Student: A loop phenylalanine sits at the heart of the site on our target, a DUF6876 domain-containing protein from the Bacteroidota/Chlorobiota group.

The target is: MNSAKEIKDNLNLFTGTEHYYQHPFGIMYTDGIKFLADSCACYWLIDAVASWQYDEKVKQEEFQVYKLKVNEDKSAILNIEDGNYNIIQTQEIDFTDFPLEEIQLWFTNNVLYLPSEH

The starting nanobody is: ELQLVESGGGLVQAGGSLTVSCAASGDRVIFLLQGWSRQAPGKERELVAEIGRSGYPNYADTVKGRFTISRDNAKNTLYLQMNSLKPEDTAMYYCAAITLGRRNNPGLHWGQGTQVTVSG

A model of the two together, with the target as the first chain:
Amino acid sequence: MNSAKEIKDNLNLFTGTEHYYQHPFGIMYTDGIKFLADSCACYWLIDAVASWQYDEKVKQEEFQVYKLKVNEDKSAILNIEDGNYNIIQTQEIDFTDFPLEEIQLWFTNNVLYLPSEH
Amino acid sequence: ELQLVESGGGLVQAGGSLTVSCAASGDRVIFLLQGWSRQAPGKERELVAEIGRSGYPNYADTVKGRFTISRDNAKNTLYLQMNSLKPEDTAMYYCAAITLGRRNNPGLHWGQGTQVTVSG
């Protein structure tokens, strides 16, 4: 597992994607998201995004923003926003070993990607 | 630990019907999304049907109108009723779920599969 600094530095290198990967429940994700999932052991975050596409409020949004924030006690909150900074859903996480304090992901056109890849 | 166990597969003639079941056991979980995928020999696994928390189902075009997904929350069991079966429906059928477990982390879980073979 890479250090948090190494992970963050490498995330900035993903400015587009060569491949699209399919999640079993039908969303796609980019090289940058695959790197994040591998590096942070966070495929569960992709699972969460896939599950939210079946929520009536979330699925109506063409552009979705996922903001994960990890608290000092290792609990976390995943906020789901529309493209106008409104929180439309929240998922509470009792414990995670996610190595970064926070991460932001974007979802549109059935693709999950890093902001740097848009 | 959550376990998903499929049953009810078998050999059936074209035009026939079959119900497969997926029993969930183990830790208490909240299901965010449940579904059925299938994999024929030499092909990729494909999503066939899914059902969300609200109970509203979705289907692949290839099975729409012939297959029905349902669940019984009291029995912790997911069903796929398959009618008007065709030889191209022959596959291993896998139950899948995204759950919130003990730590409220989402997790993707798979069963081991049940074989459905349609002859004729």
């Amino acid at each position: 597992m890479n250090s948090a600094k190494e992970i963050k530095d490498n995330l900035n290198l993903f400015t587009g994607t060569e491949h699209y990967y399919q999640h079993p429940f039908g969303i796609m994700y980019t090289d940058g998201i695959k790197f994040l999932a591998d590096s942070c052991a966070c495929y569960w975050l992709i699972d969460a995004v896939a599950s939210w596409q079946y929520d009536e409020k979330v699925k109506q949004e063409e552009f979705q923003v996922y903001k994960l924030k990890v608290n000092e006690d290792k609990s976390a909150i995943l906020n789901i926003e529309d493209g106008n900074y409104n929180i439309i859903q929240t998922q509470e996480i009792d414990f995670t070993d996610f190595p970064l304090e926070e991460i932001q992901l974007w979802f549109t056109n059935n693709v999950l990607y890093l902001p740097s890849e848009h | 630990e959550l376990q998903l166990v499929e049953s009810g597969g078998g050999l059936v003639q074209a035009g026939g019907s079959l119900t497969v079941s997926c029993a969930a056991s183990g830790d208490r979980v909240i299901f965010l999304l449940q579904g059925w995928s299938r994999q024929a020999p030499g092909k990729e696994r494909e999503l066939v049907a899914e059902i969300g928390r609200s109970g509203y189902p979705n289907y692949a075009d290839t099975v729409k109108g012939r297959f029905t997904i349902s669940r019984d929350n009291a029995k912790n069991t997911l069903y796929l009723q398959m009618n008007s079966l065709k030889p191209e429906d022959t596959a291993m059928y896998y139950c899948a779920a995204i759950t919130l477990g003990r730590r409220n982390n989402p997790g993707l879980h798979w069963g081991q599969g049940t074989q459905v073979t349609v002859s004729g």

How do they meet?

Tutor: Every structure and outcome here comes from computation, with nothing measured. Numbering runs sequentially along each chain, without an antibody scheme. That phenylalanine, target Phe25, is surrounded by binder Leu33, Leu47, Glu50, Ala96, Ile98 and Leu108. The binder's CDR3 loop also reaches the target's helix around Asp47 and loop around Phe95.

Student: What does Leu108→Ile, in CDR3, do in the first round?

Tutor: It ranks lower than the start. Isoleucine keeps the packing against target Pro24 and Phe25 and the backbone hydrogen bond to Asp47, even adding packing there, so the contacts don't explain the drop.

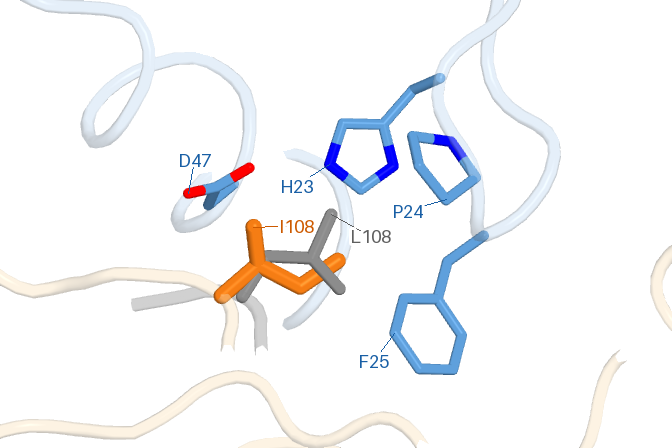
Leu108→Ile, with the old side chain gray, the new one orange, and target Pro24, Phe25 and Asp47 blue. Here and below, any dashes link polar atoms that lie close in one sampled model; a bond that most other predictions lack is treated as absent in the text.

Student: And Pro106→Thr + Leu108→Glu, both in CDR3?

Tutor: Far lower, with no reliable pose. The proline rested against target Trp44 and Ala48. Glutamate may be repelled by target Asp47, but neither substitution is tested alone.

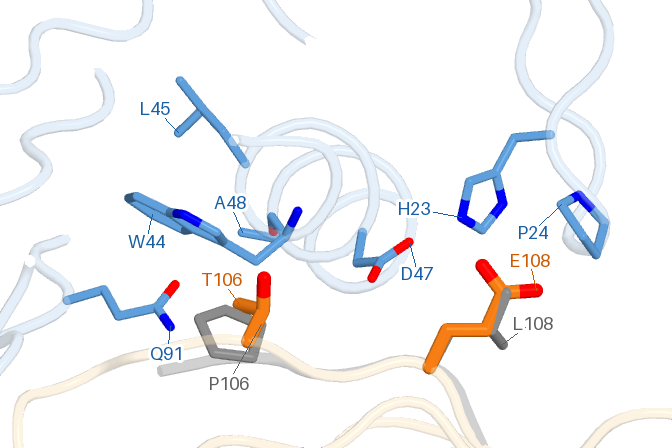
Pro106→Thr + Leu108→Glu, overlaid on the earlier pose near target Trp44, Asp47 and Ala48.

Student: What about Leu33→Met + Arg102→Ala, in CDR1 and CDR3?

Tutor: The pair ranks about level, so the start stays. Methionine keeps leucine's contacts with target Phe25 and Tyr54 and adds Ser51, while either residue at 102 only grazes target Asp94.

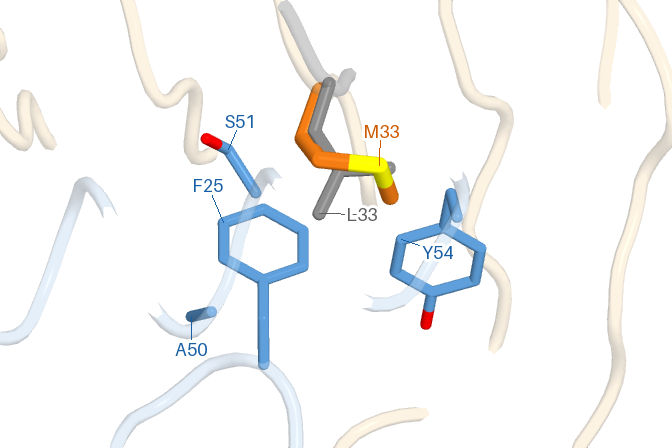
Leu33→Met beside target Phe25, Ser51 and Tyr54.

Student: Leu33→Ile + Ile98→His, in the same loops?

Tutor: That ranks far lower, and its placement is uncertain. Both original residues touched target Phe25, with Ile98 also spanning target Asp47 and Ser51. A polar ring may fit poorly there, though either change could be responsible.

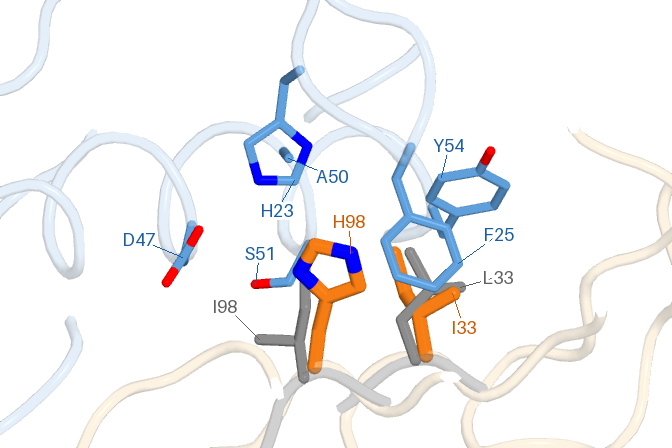
Leu33→Ile + Ile98→His, overlaid on the earlier pose near target Phe25, Asp47 and Tyr54.

Student: How does Pro106→Val fare?

Tutor: It ranks higher and becomes the best design so far. Proline lay against target Trp44 and Ala48, whereas valine lies against Asp47 and Ala48. Binder Leu108 loses its contact with target Pro24 and its hydrogen bond to Asp47. Perhaps removing proline's ring lets the loop settle while staying nonpolar.

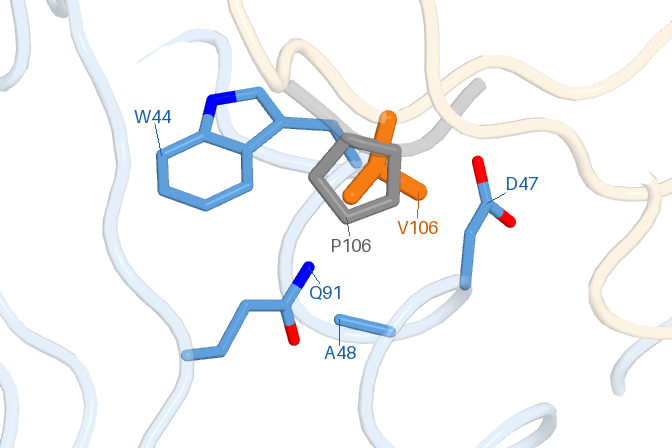
Pro106→Val beside target Trp44, Asp47 and Ala48.

Student: Building on that, Ile30→Thr + Gln34→Met in CDR1?

Tutor: They rank far lower, without a dependable pose. Ile30 had no consistent contact and Gln34 only brushed target Phe25, so the cost may lie within the nanobody's own structure.

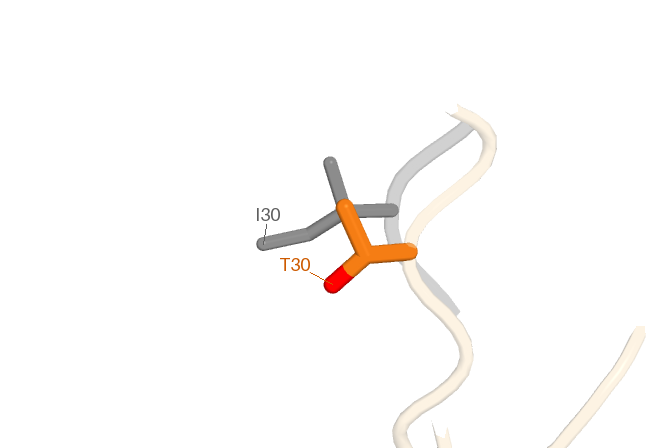
Ile30→Thr, overlaid on the earlier pose, with no target residue close enough to draw.

Student: And Gln34→Leu + Arg102→Gly?

Tutor: This round ranks lower. Position 34 still skims target Phe25, while 102 loses its faint touch on Asp94. Binder Arg103 and Asn104 lose hydrogen bonds to the backbone of target Asp94 and Glu92, possibly because glycine loosens CDR3.

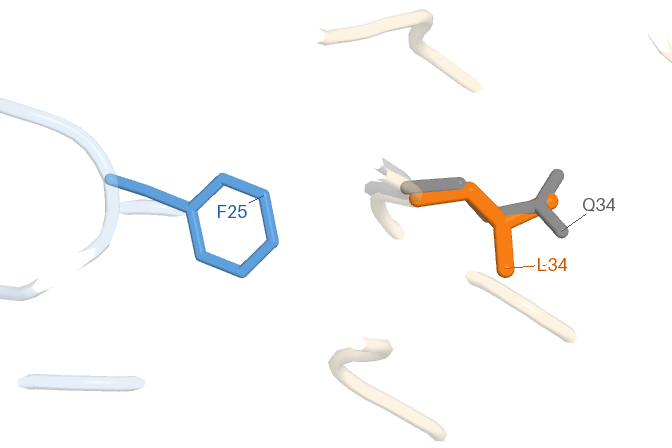
Gln34→Leu beside target Phe25.

Student: What happens with Ile98→Leu?

Tutor: It ranks far lower. Leucine keeps target Phe25, Asp47 and Ser51 and adds His23. Elsewhere, binder Leu108 regains target Pro24, but binder Leu33 and Asn104 lose packing on target Ser51 and Asp94. Since these isomers differ only in branching, shape seems to matter here.

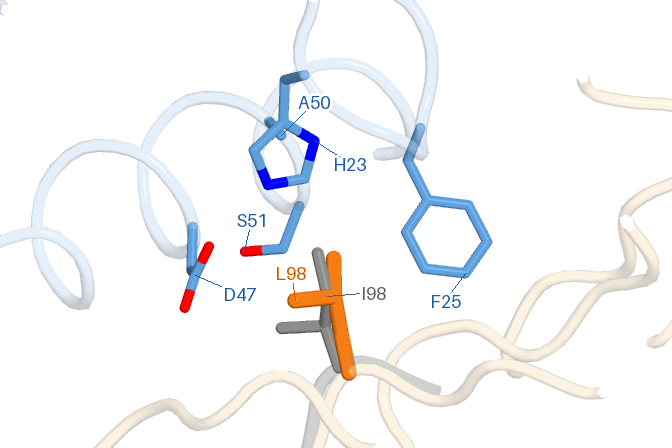
Ile98→Leu among target His23, Phe25, Asp47 and Ser51.

Student: And with a CDR2 change, Asn58→Val + Ile98→Leu?

Tutor: Again far lower, now with no trustworthy pose. Asn58 hardly reached target Tyr54, and the leucine alone already costs heavily, so valine's effect is unclear.

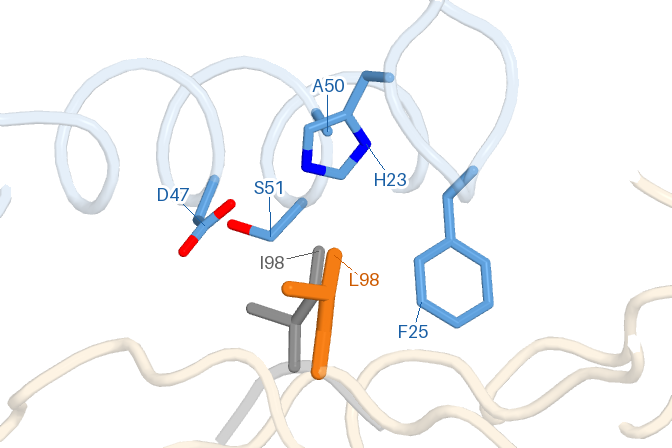
Ile98→Leu near target Phe25, Ala50 and Ser51.

Student: Asn104→Gly, in CDR3?

Tutor: The ranking is essentially unchanged, and asparagine stays. Glycine gives up a hydrogen bond to target Glu92 and most packing on Ile93 and Asp94. New contacts may compensate: binder Arg103 pairs backbones with target Phe95, and binder Leu108 meets target Pro24.

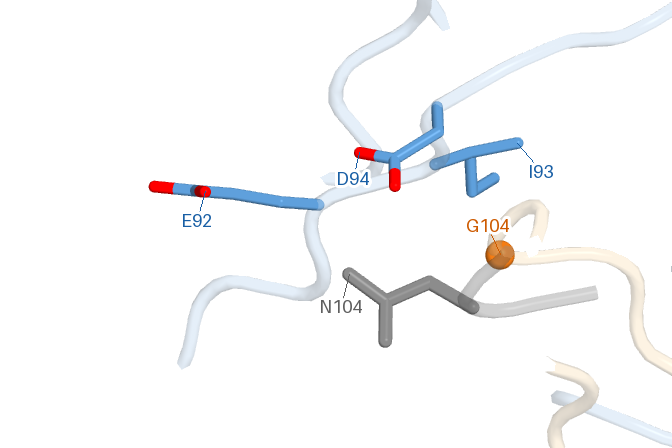
Asn104→Gly beside target Glu92, Ile93 and Asp94.

Student: What of Gln34→Trp + Gly35→Trp, in CDR1?

Tutor: That variant ranks far lower and cannot be placed reliably. Both original residues sat at the fringe of target Phe25, where two bulky rings probably lack room.

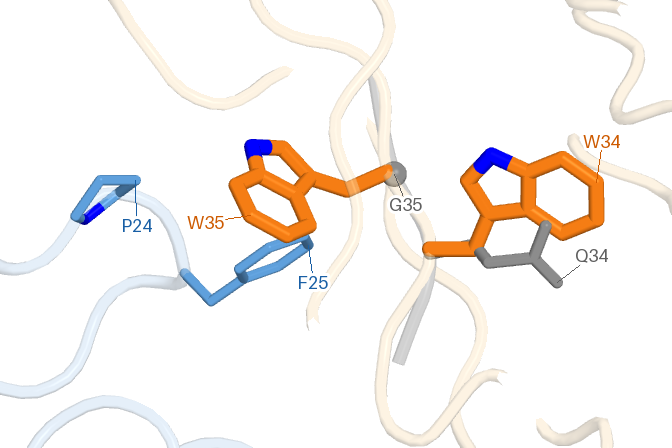
Gln34→Trp + Gly35→Trp, overlaid on the earlier pose near target Pro24 and Phe25.

Student: Gly35→Tyr + Asn104→His?

Tutor: Far lower too, with an uncertain pose. Tyrosine may crowd the space beside target Phe25, or histidine may disturb asparagine's site along target Glu92 to Asp94.

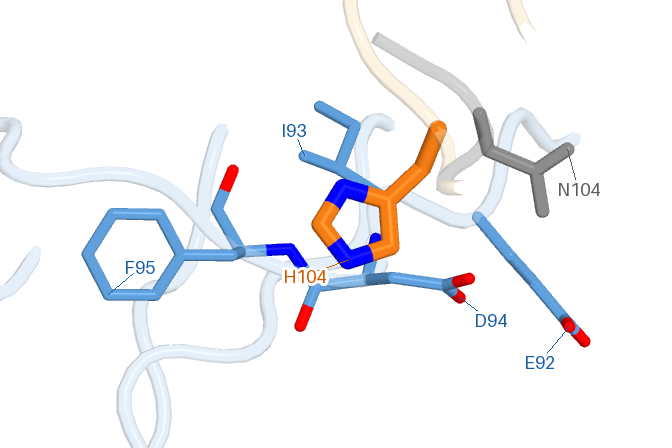
Asn104→His, overlaid on the earlier pose near target Glu92, Ile93 and Asp94.

Student: How about Ile98→Met + Leu108→Gly?

Tutor: Together they rank far lower. Both original side chains pressed on target Phe25, so reshaping one and removing the other plausibly uncovers the ring, but there is no firm pose to check.

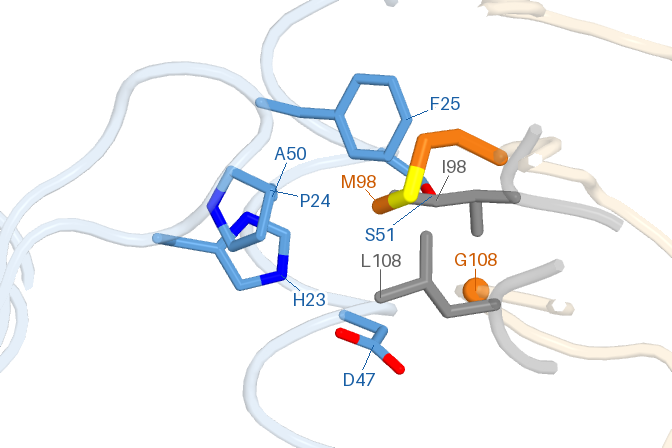
Ile98→Met + Leu108→Gly near target Pro24, Phe25 and Asp47.

Student: And Gly35→Arg + Asn104→Leu?

Tutor: It ranks far lower, with its placement unresolved. Leucine cannot make asparagine's side-chain hydrogen bond to target Glu92, though glycine lost that harmlessly. I suspect crowding at binder position 35, which no variant isolates.

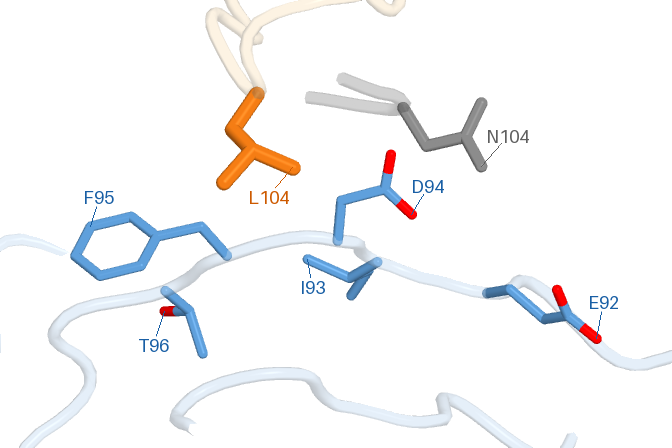
Asn104→Leu, overlaid on the earlier pose near target Glu92, Asp94 and Phe95.

Student: What does Tyr56→Lys + Asn105→Gly do, in CDR2 and CDR3?

Tutor: It ranks far higher and is now the best design so far. Asn105 had no stable contact, whereas glycine's backbone hydrogen-bonds to target Gln91. Its neighbours trade their contacts with target Glu92 and Asp94 for new ones: Arg102 pairs backbones with target Phe95, Arg103 forms a salt bridge with target Asp97, and Asn104 leans on target Trp44.

Tyr56 only grazed target Tyr54 and Lys59, and its replacement puts a like charge near that lysine, which is normally unfavorable. Glycine's flexibility may allow the CDR3 rearrangement, but the credit belongs to the pair.

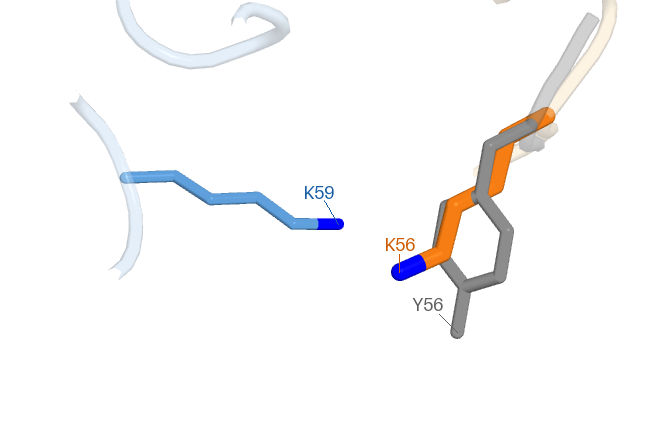
Tyr56→Lys beside target Lys59.

Student: From there, Pro57→Thr + Ala96→Leu, in the same loops?

Tutor: The result ranks higher, and both carry forward. Alanine touched only target Phe25, while leucine also reaches Pro24, plausibly filling nonpolar space. Threonine brushes target Tyr54, where proline had no lasting contact, and binder Lys56 now rests against that ring.

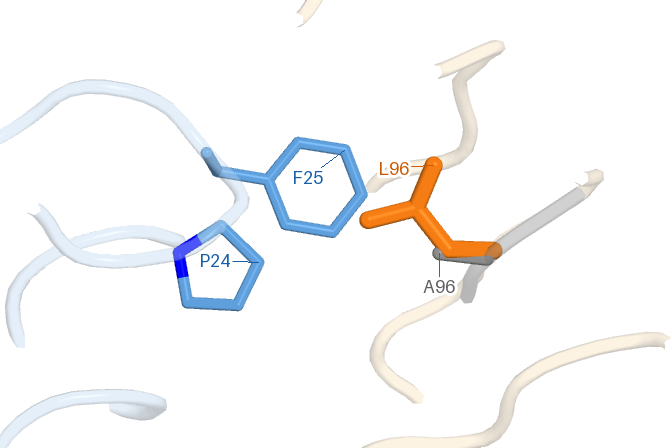
Ala96→Leu beside target Pro24 and Phe25.

Student: Leu108→Arg?

Tutor: That ranks far lower. Arginine swaps packing on target Phe25 and Asp47 for a salt bridge to Asp47. Binder Leu96, Ile98 and Arg102 also lose contacts with target Pro24, Ser51 and Phe95, respectively. The charge pair apparently cannot replace the nonpolar fit.

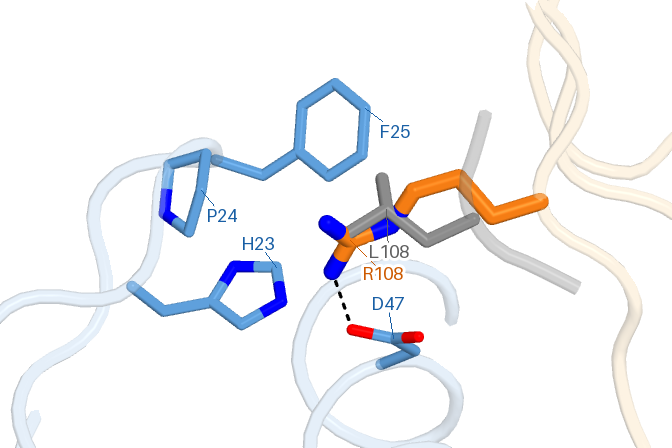
Leu108→Arg near target Pro24, Phe25 and Asp47.

Student: What about Leu96→Ala + Asn104→Gly?

Tutor: The design ranks far lower. Alanine gives up target Pro24. Asn104 by now touched target Trp44 and hydrogen-bonded to Phe95 and Thr96, and glycine keeps none of that. Binder Arg102 and Arg103 also lose their links to target Phe95 and Asp97. A previously neutral substitution may matter in the rearranged loop, though alanine confounds the comparison.

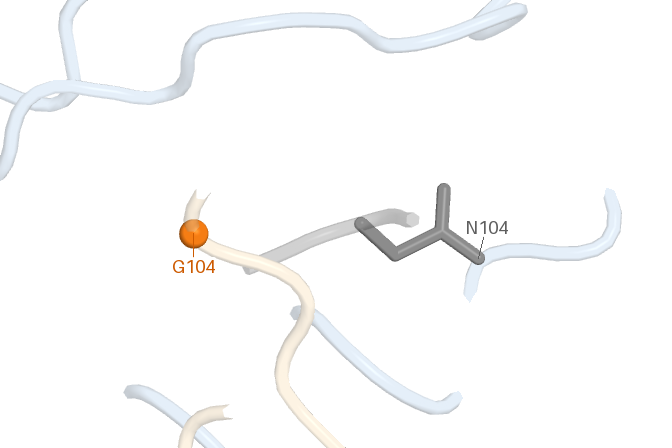
Asn104→Gly, with the old binder overlaid on the new pose and no target residue close enough to draw.

Student: And Glu50→Leu + Leu108→Lys, in CDR2 and CDR3?

Tutor: They rank far lower. Leu50 still touches target Phe25 and Tyr54 but lacks glutamate's hydrogen bond to the tyrosine. Lysine, like arginine, trades its packing for a salt bridge to target Asp47. Binder Leu96 and Ile98 lose contacts, and new packing elsewhere on target Ser51, Trp52 and Tyr54 seemingly fails to compensate.

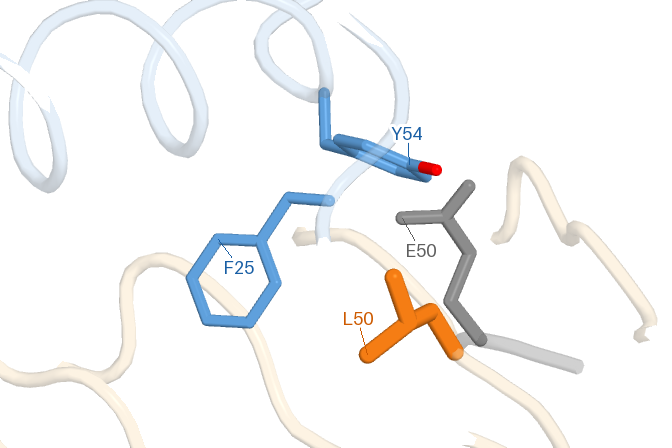
Glu50→Leu beside target Phe25 and Tyr54.

Student: Which design ranks highest overall?

Tutor: The one carrying Tyr56→Lys + Pro57→Thr + Ala96→Leu + Asn105→Gly + Pro106→Val. It ranks far higher than the start, with a confidently predicted interface.

Its sequence is: ELQLVESGGGLVQAGGSLTVSCAASGDRVIFLLQGWSRQAPGKERELVAEIGRSGKTNYADTVKGRFTISRDNAKNTLYLQMNSLKPEDTAMYYCLAITLGRRNGVGLHWGQGTQVTVSG

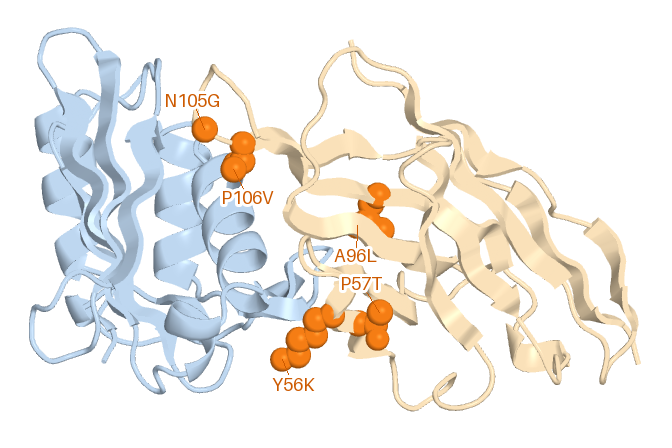
The whole complex, with the target pale blue, the binder pale orange and side chains that differ from the start as orange spheres.

Student: So what does this target want from a binder?

Tutor: The predictions favor a mostly nonpolar enclosure for target Phe25, built from leucines at binder positions 33, 47, 96 and 108 and isoleucine at 98, with binder Glu50 hydrogen-bonding to target Tyr54. They favor valine at 106 against the target helix, and a CDR3 whose Arg102, Arg103, Asn104 and Gly105 make polar contacts with target Gln91 and Phe95 to Asp97.

They disfavor charge at binder position 108 and even altered branching at 98 or 108. Replacing binder Gln34 or enlarging Gly35 also looks unfavorable, though that evidence comes only from paired substitutions.